Designing a nanobody against the Veg protein of Bacillota

The surface of Veg that this nanobody covers has three parts: a helix bearing acidic and hydrophobic side chains, a strand with backbone available for pairing, and the C-terminal tail. All structures and binding outcomes described here are computed predictions, and none comes from an experiment.

Target sequence: MRGKEQLSAIKKDIDEHVGEKVVVKANSGRKKFTVKEGILEKTYPNIFIVRVEGNDNTTRTISYSYSDILTQTVQIIFKPKSVAM

Starting nanobody: DVQLVESGGGLVQPGGSLRLSCAASGFGDEIDQTGWFRQAPGKEREFIGSIRWGSALFFYAVSEKGRFTISRDNSKNTLYLQMNSLRPEDTAVYYCAAKSRGGNKRRTYWGQGTLVTVSS

Predicted structure:
Amino acid sequence: MRGKEQLSAIKKDIDEHVGEKVVVKANSGRKKFTVKEGILEKTYPNIFIVRVEGNDNTTRTISYSYSDILTQTVQIIFKPKSVAM
Amino acid sequence: DVQLVESGGGLVQPGGSLRLSCAASGFGDEIDQTGWFRQAPGKEREFIGSIRWGSALFFYAVSEKGRFTISRDNSKNTLYLQMNSLRPEDTAVYYCAAKSRGGNKRRTYWGQGTLVTVSS
């Protein structure tokens, strides 16, 4: 499978879930992961934006690339309200 | 023919761990997504989580609190469910399900289930 096709599949799946709750696990180097909970706010051609809430009622946004998903540097986990299968 | 076969269920003490497997065969290039469900006695079937095969993106039920992890082995078309810190309320029949790709022939396939009992 070519990377371009897999990137398109990632973008398509992410586009379908804008507005949903997500958990993002990112490899921060040195054998450690960071975990952030937020809302998938918006997508762009090469990146997507997650809005996370801070401990003091502030919010901020973090951008991730679809390539980070492809290389498994970042894992995004969706928390849908319901799923029919 | 598409087949899903669950294994790894059994009796485990509270606080224990189990790893369930779902061996998929007959899918070829037609898997769209696979996932895990469970049904406790007297309750409705409950979604646990799933993965989209093409994108490798994971989906977990909102009620899931991080004790369960889905993974796969692409080389063997096998889906796993790692269950940690098990509690008696996790007792249920666990089902693997898969949805095929395939336009107007989309179908959902279910395994027979594997029983997990969490008891002292």

Residues are numbered sequentially along each chain, not by an antibody scheme. At the start, the binder's CDR2 meets the target helix through Arg52 and Ser55, while its Leu57 and Phe59 lie against target Phe78. The backbones of binder Phe58 and Tyr60 hydrogen-bond to the target strand, and framework residues Phe37 and Phe47 support the tail. Each variant is made from the best design so far and compared with it.

1. R52N+S55G+K99R is expected to reduce affinity sharply. In the starting binder, Arg52 forms salt bridges with target Asp13 and Glu16, Ser55 hydrogen-bonds to that aspartate, and CDR3 Lys99 rests on target Met85. The variant has no reliable bound structure, so the damage cannot be traced to one swap. The starting design stays.

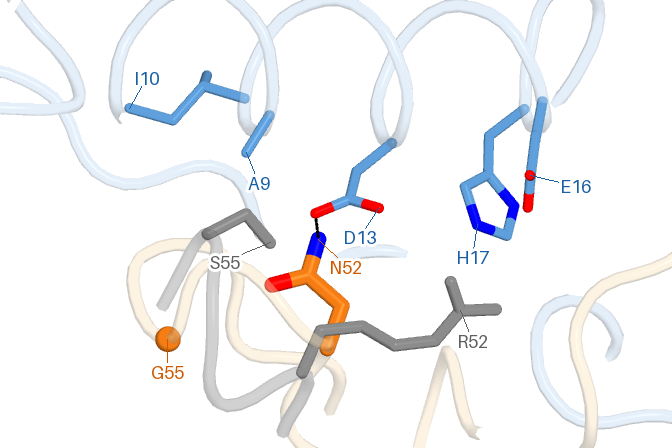
R52N+S55G near target Ala9, Ile10, Asp13 and Glu16, with old side chains gray, new ones orange and target residues blue. The close-ups each come from a single predicted structure, whose polar contacts are dashed; some don't hold up in repeat predictions, and the text doesn't count them.

2. R52L+W53R+R107Y is expected to enhance affinity greatly. Binder Leu52 still lies against target Asp13 but gives up the salt bridges, and position 53 makes no lasting contact before or after. In CDR3, Tyr107 replaces an unengaged arginine, packs against target Val83 and pairs its backbone with target Ala84. A better hold on the tail may outweigh the lost charge pairs, though no swap is isolated. All three are carried forward.

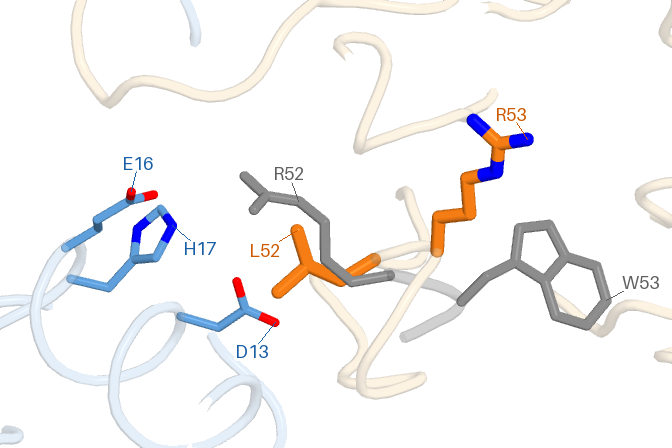
R52L+W53R beside target Asp13, Glu16 and His17.

3. F58I+G102Y+K105F is expected to hurt badly and is dropped. Beforehand, binder Phe58 pairs its backbone with target Phe78, while in CDR3 Gly102 has no stable partner and Lys105 only grazes target Ala84. The new rings may suit the loop poorly, but no dependable pose emerges to show this.

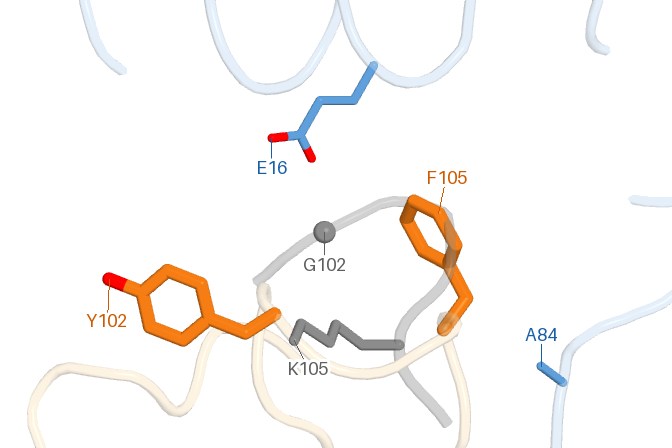
G102Y+K105F overlaid on the earlier pose, with target Glu16 and Ala84.

4. With F58L+F59W, affinity is expected to fall steeply, and the pair is discarded. Binder Phe59, next to the strand-pairing residue 58, fits against target His17, Phe78 and Pro80. Tryptophan may be too large for that space, although the variant cannot be placed with confidence.

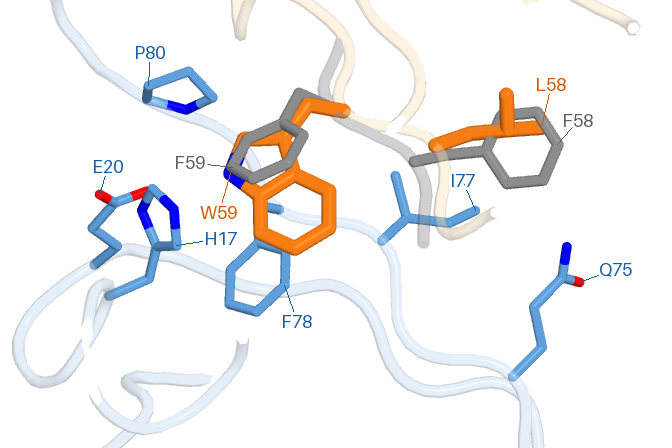
F58L+F59W overlaid on the earlier pose, with target His17, Ile77, Phe78 and Pro80.

5. F58E+F59N is also expected to reduce affinity greatly. Both CDR2 rings give way to polar side chains, and no trustworthy complex results. Asparagine plausibly cannot replace the packing of binder Phe59, but the pair does not separate the two effects. Neither swap is kept.

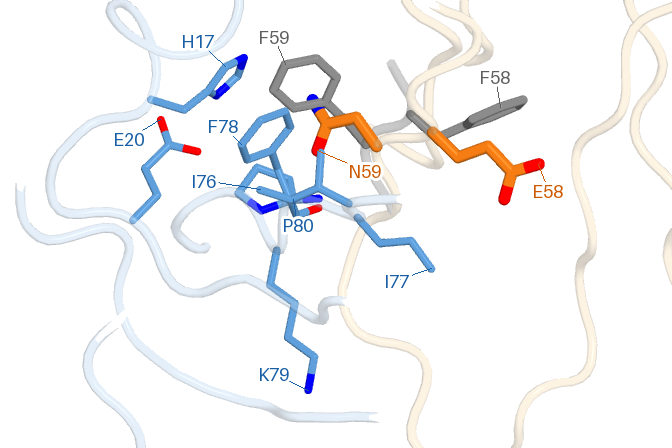
F58E+F59N near target His17, Ile77, Phe78 and Pro80.

6. S55A+G103K is expected to help. Binder Ala55 loses the serine's hydrogen bond to target Asp13 and only brushes target Ile10 and Ile69. In CDR3, where Gly103 had no lasting contact, Lys103 lies along target Glu16 and His17, makes a backbone hydrogen bond with the former and forms a salt bridge with target Glu20. A long, positive side chain suits this acidic patch, though either swap may contribute. Both join the best design so far.

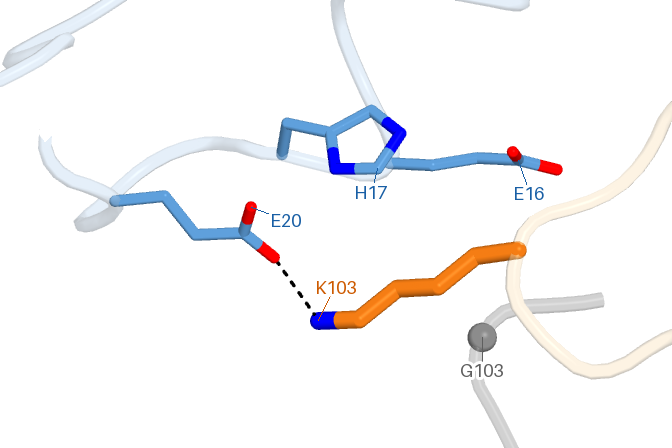
G103K with target Glu16, His17 and Glu20.

7. G102R is expected to reduce affinity. Binder Gly102 now grazes target Glu16, whereas the arginine finds no stable partner, and neighboring Lys103 loses its packing and hydrogen bond to that glutamate. The swap seems to disturb the loop, so glycine stays.

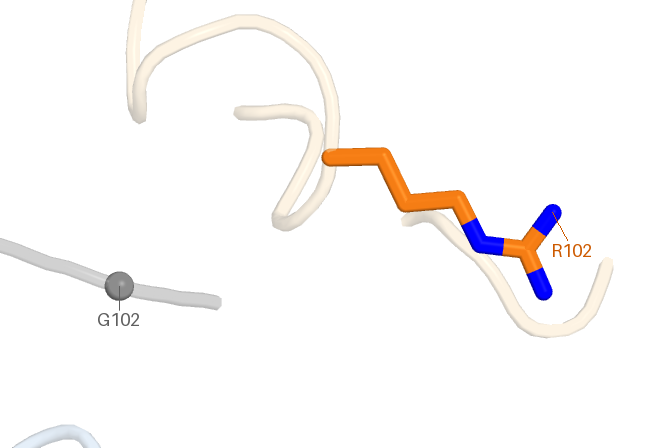
G102R with the old binder overlaid on the new pose and no target residue near enough to draw.

8. F58A+R101P+R106Y is expected to hurt severely and is set aside. Each swap replaces a working binder side chain: Phe58 lies on target Gln75 and Ile77, Arg101 forms a salt bridge with target Asp13, and Arg106 rests on target Ala84 and Met85. Without a reliable new pose, their shares of the loss are unknown.

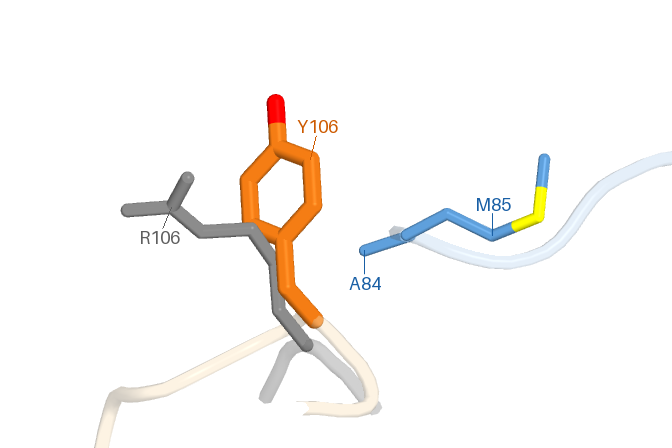
R106Y overlaid on the earlier pose, with target Ala84 and Met85.

9. For L57S+R106F, a large drop in affinity is expected, and neither swap is retained. Serine is probably too small and polar to reproduce the packing of binder Leu57 against target Ile76 and Phe78. However, the tail contact at binder position 106 changes too, and the new binding mode is uncertain.

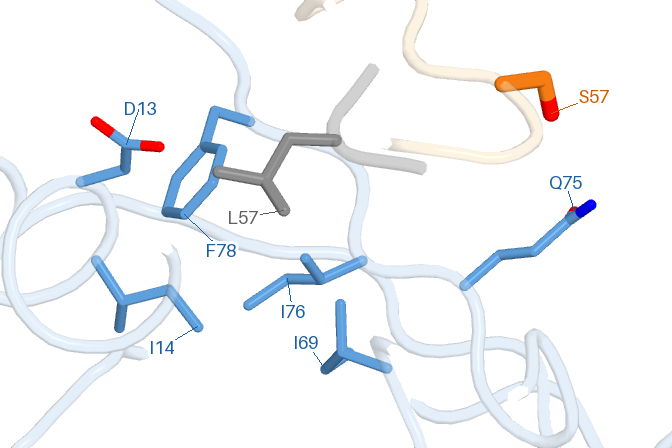
L57S overlaid on the earlier pose, with target Ile14, Ile76 and Phe78.

10. R101N+R106D is expected to reduce affinity greatly. CDR3 loses the arginine paired with target Asp13 and gains an acid where it met the tail. A less positive loop may suit the acidic helix poorly, but there is no credible pose to check. Both arginines stay.

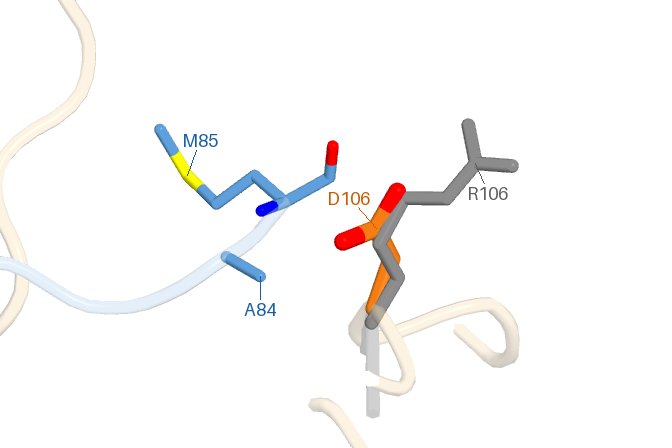
R106D overlaid on the earlier pose, with target Ala84 and Met85.

11. F58E+R101Q+N104D is expected to leave affinity about the same and is not adopted. Binder Glu58 keeps the backbone bonds to target Ile76 and Phe78 and trades ring packing for a hydrogen bond to target Gln75. Binder Gln101 replaces its salt bridge with hydrogen bonds to target Asp13 and Glu16, while residue 104 still only skims target Ala84. Tolerance of F58E here points toward F59N as the problem in variant 5.

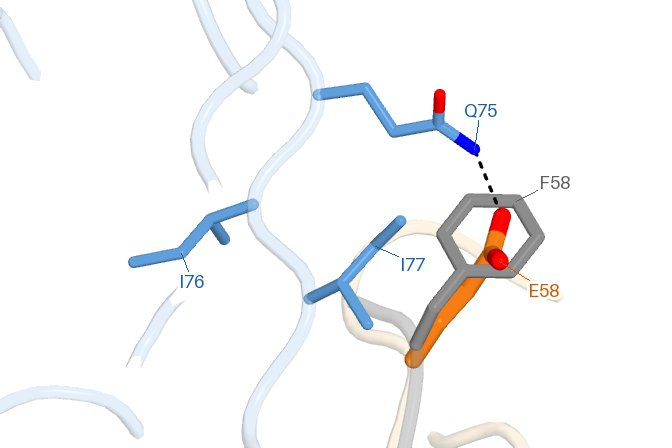
F58E beside target Gln75, Ile76 and Ile77.

12. L57V+F58A is expected to hurt a great deal and is discarded. Both swaps shorten CDR2 side chains that cover the target strand from Gln75 to Phe78. Lost hydrophobic packing is a reasonable guess, since the variant yields no dependable structure.

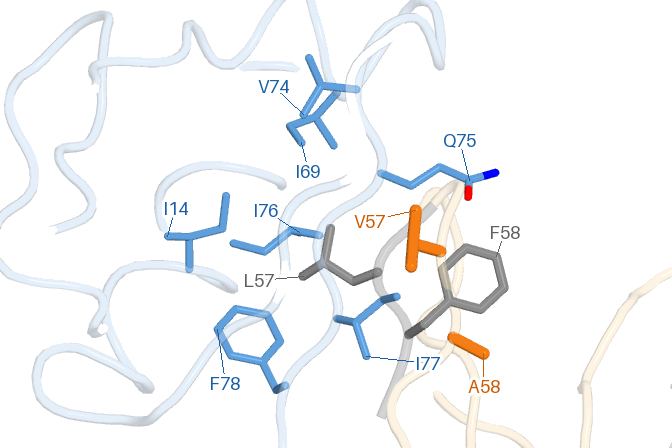
L57V+F58A overlaid on the earlier pose, with target Gln75, Ile76, Ile77 and Phe78.

13. R106G is expected to reduce affinity and is not kept. Binder Arg106 packs against target Ala84 and Met85, which glycine hardly reaches, and binder Arg101 also loses its salt bridge to target Asp13. The long arginine side chain appears useful here as a packing surface.

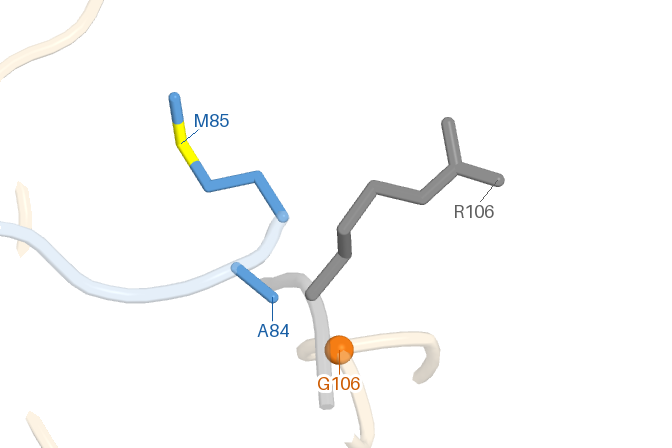
R106G beside target Ala84 and Met85.

14. K105I is expected to hurt, so lysine stays. Either binder side chain merely grazes target Ala84, and the local contacts do not explain the result. Packing lost elsewhere, including binder Phe47 against target Pro80, suggests an indirect effect.

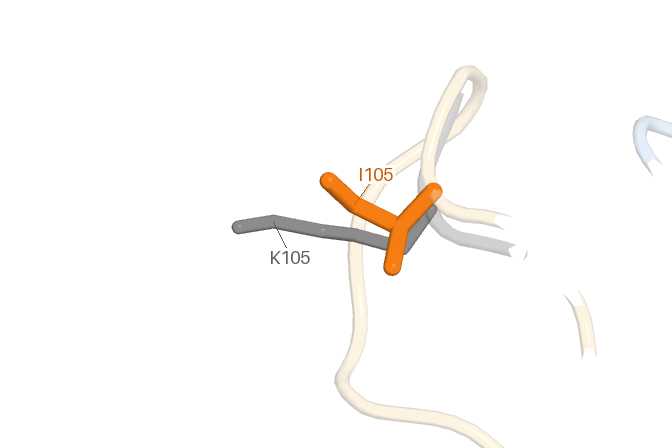
K105I, with no target residue near enough to draw.

15. With L52E+A56S+F58N, affinity is expected to drop sharply, and the set is rejected. The original CDR2 residues rest on target Asp13, Gln72 and the strand, respectively. Binder Glu52 could repel the aspartate, but that remains conjecture with three swaps and no reliable pose.

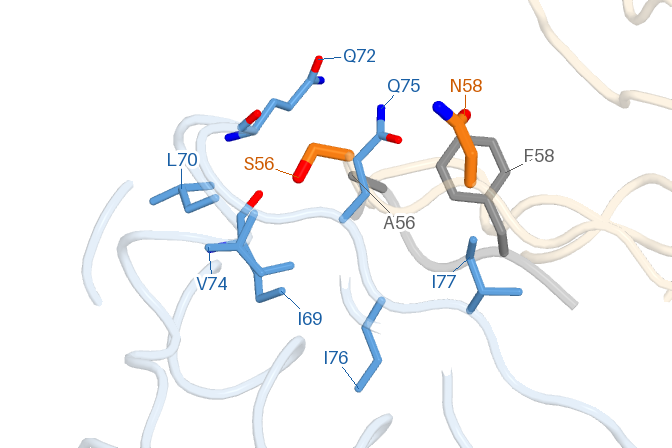
A56S+F58N overlaid on the earlier pose, with target Ile69, Gln72, Gln75 and Ile77.

16. R106W is expected to reduce affinity greatly. This swap alone leaves the binder without a convincing pose, so arginine is retained. Together with variant 13, it suggests that packing on target Ala84 and Met85 needs a long, flexible or positive side chain, for which bulk is no substitute.

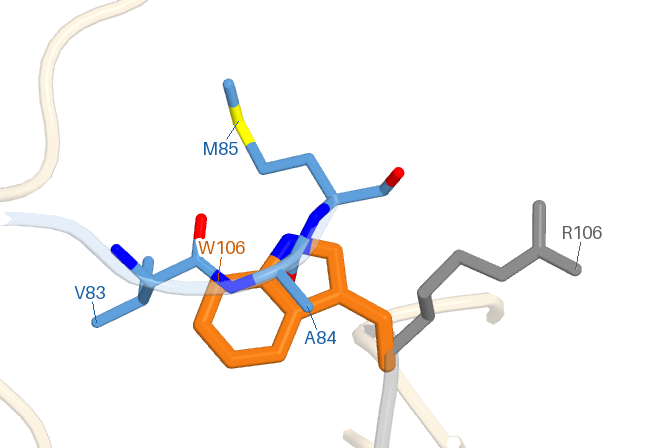
R106W overlaid on the earlier pose, with target Val83, Ala84 and Met85.

17. F58Y+F59V is expected to hurt badly and is dropped. Binder Tyr58 preserves the strand pairing but no longer packs against target Gln75. Binder Val59 touches target Phe78 and Pro80 but loses target His17, as does binder Lys103. This fits a need for phenylalanine at 59, although that position never changes alone.

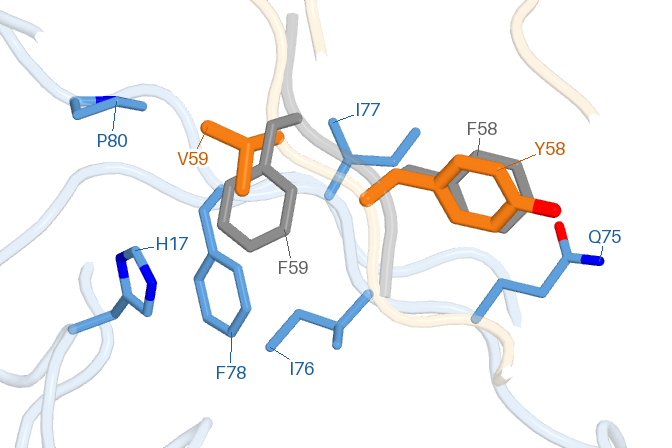
F58Y+F59V with target His17, Gln75, Ile77, Phe78 and Pro80.

18. A56Y is expected to enhance affinity. Where binder Ala56 rested on target Gln72, tyrosine reaches target Ile10, Ile69 and Leu70 and hydrogen-bonds to target Gln6. Its ring probably helps by covering this hydrophobic patch while its hydroxyl finds a polar partner. Binder Arg53 also gains a salt bridge to target Asp13. The swap is carried forward.

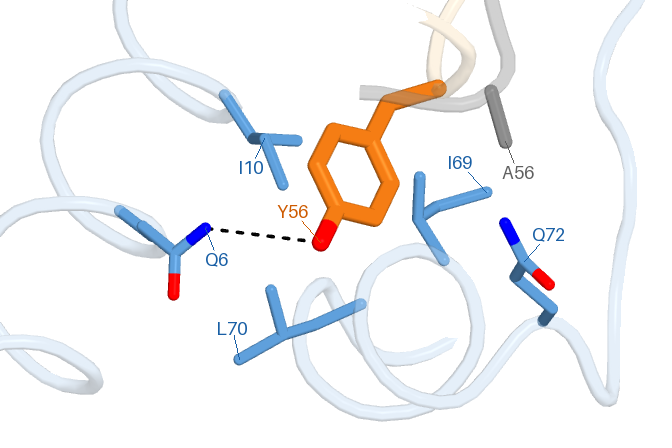
A56Y among target Gln6, Ile10, Ile69, Leu70 and Gln72.

19. G102N is expected to reduce affinity sharply and is not kept. Asparagine loses the glycine's light touch on target Glu16, and binder Phe47 and Val62 lose their contacts with target Pro80. Since arginine is also unfavorable here, the loop may need a backbone shape that glycine adopts most easily.

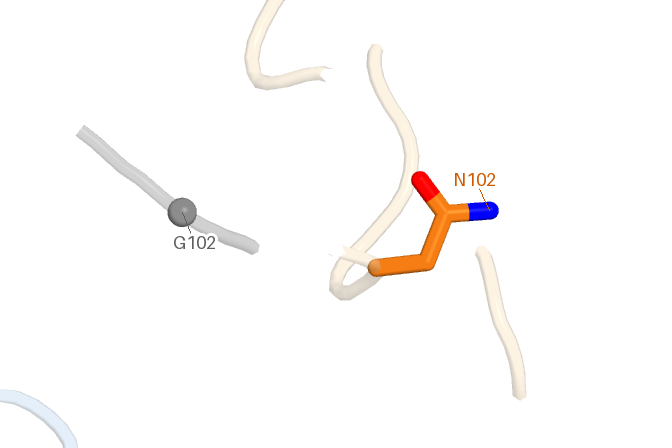
G102N with the old binder overlaid on the new pose and no target residue near enough to draw.

The best design overall is variant 18, which carries R52L+W53R+S55A+A56Y+G103K+R107Y and is predicted to bind far better than the start.

Final sequence: DVQLVESGGGLVQPGGSLRLSCAASGFGDEIDQTGWFRQAPGKEREFIGSILRGAYLFFYAVSEKGRFTISRDNSKNTLYLQMNSLRPEDTAVYYCAAKSRGKNKRYTYWGQGTLVTVSS

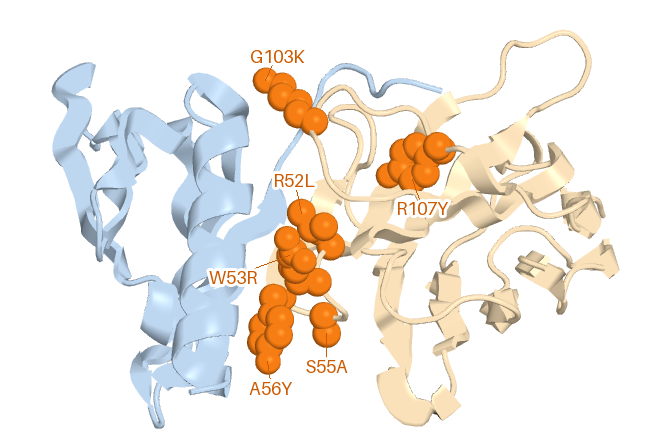
The final complex, with the target pale blue, the binder pale orange and side chains that differ from the start as orange spheres.

The predictions favor a binder that holds the strand, helix and tail of Veg together. Along the strand, binder positions 58 and 60 supply backbone hydrogen bonds, supported by the hydrophobic Leu57 and Phe59. Position 58 accepts glutamate in at least one combination, and tyrosine at 56 covers the nearby patch of target Ile10, Ile69 and Leu70.

Toward target Asp13, Glu16 and Glu20, the favored binder presents the positive side chains of Arg53, Arg101 and Lys103. Not every salt bridge seems essential, since leucine serves at binder position 52 and glutamine at 101 is tolerated alongside other swaps. The tail rests on binder Arg106 and Tyr107 and on framework residues Phe37, Arg45, Phe47 and Trp110.

The predictions argue against adding a side chain at binder Gly102, putting isoleucine at 105, or exchanging Arg106 for glycine or a bulky ring. They also disfavor shrinking Leu57 or replacing Phe59, though that evidence comes only from combined swaps.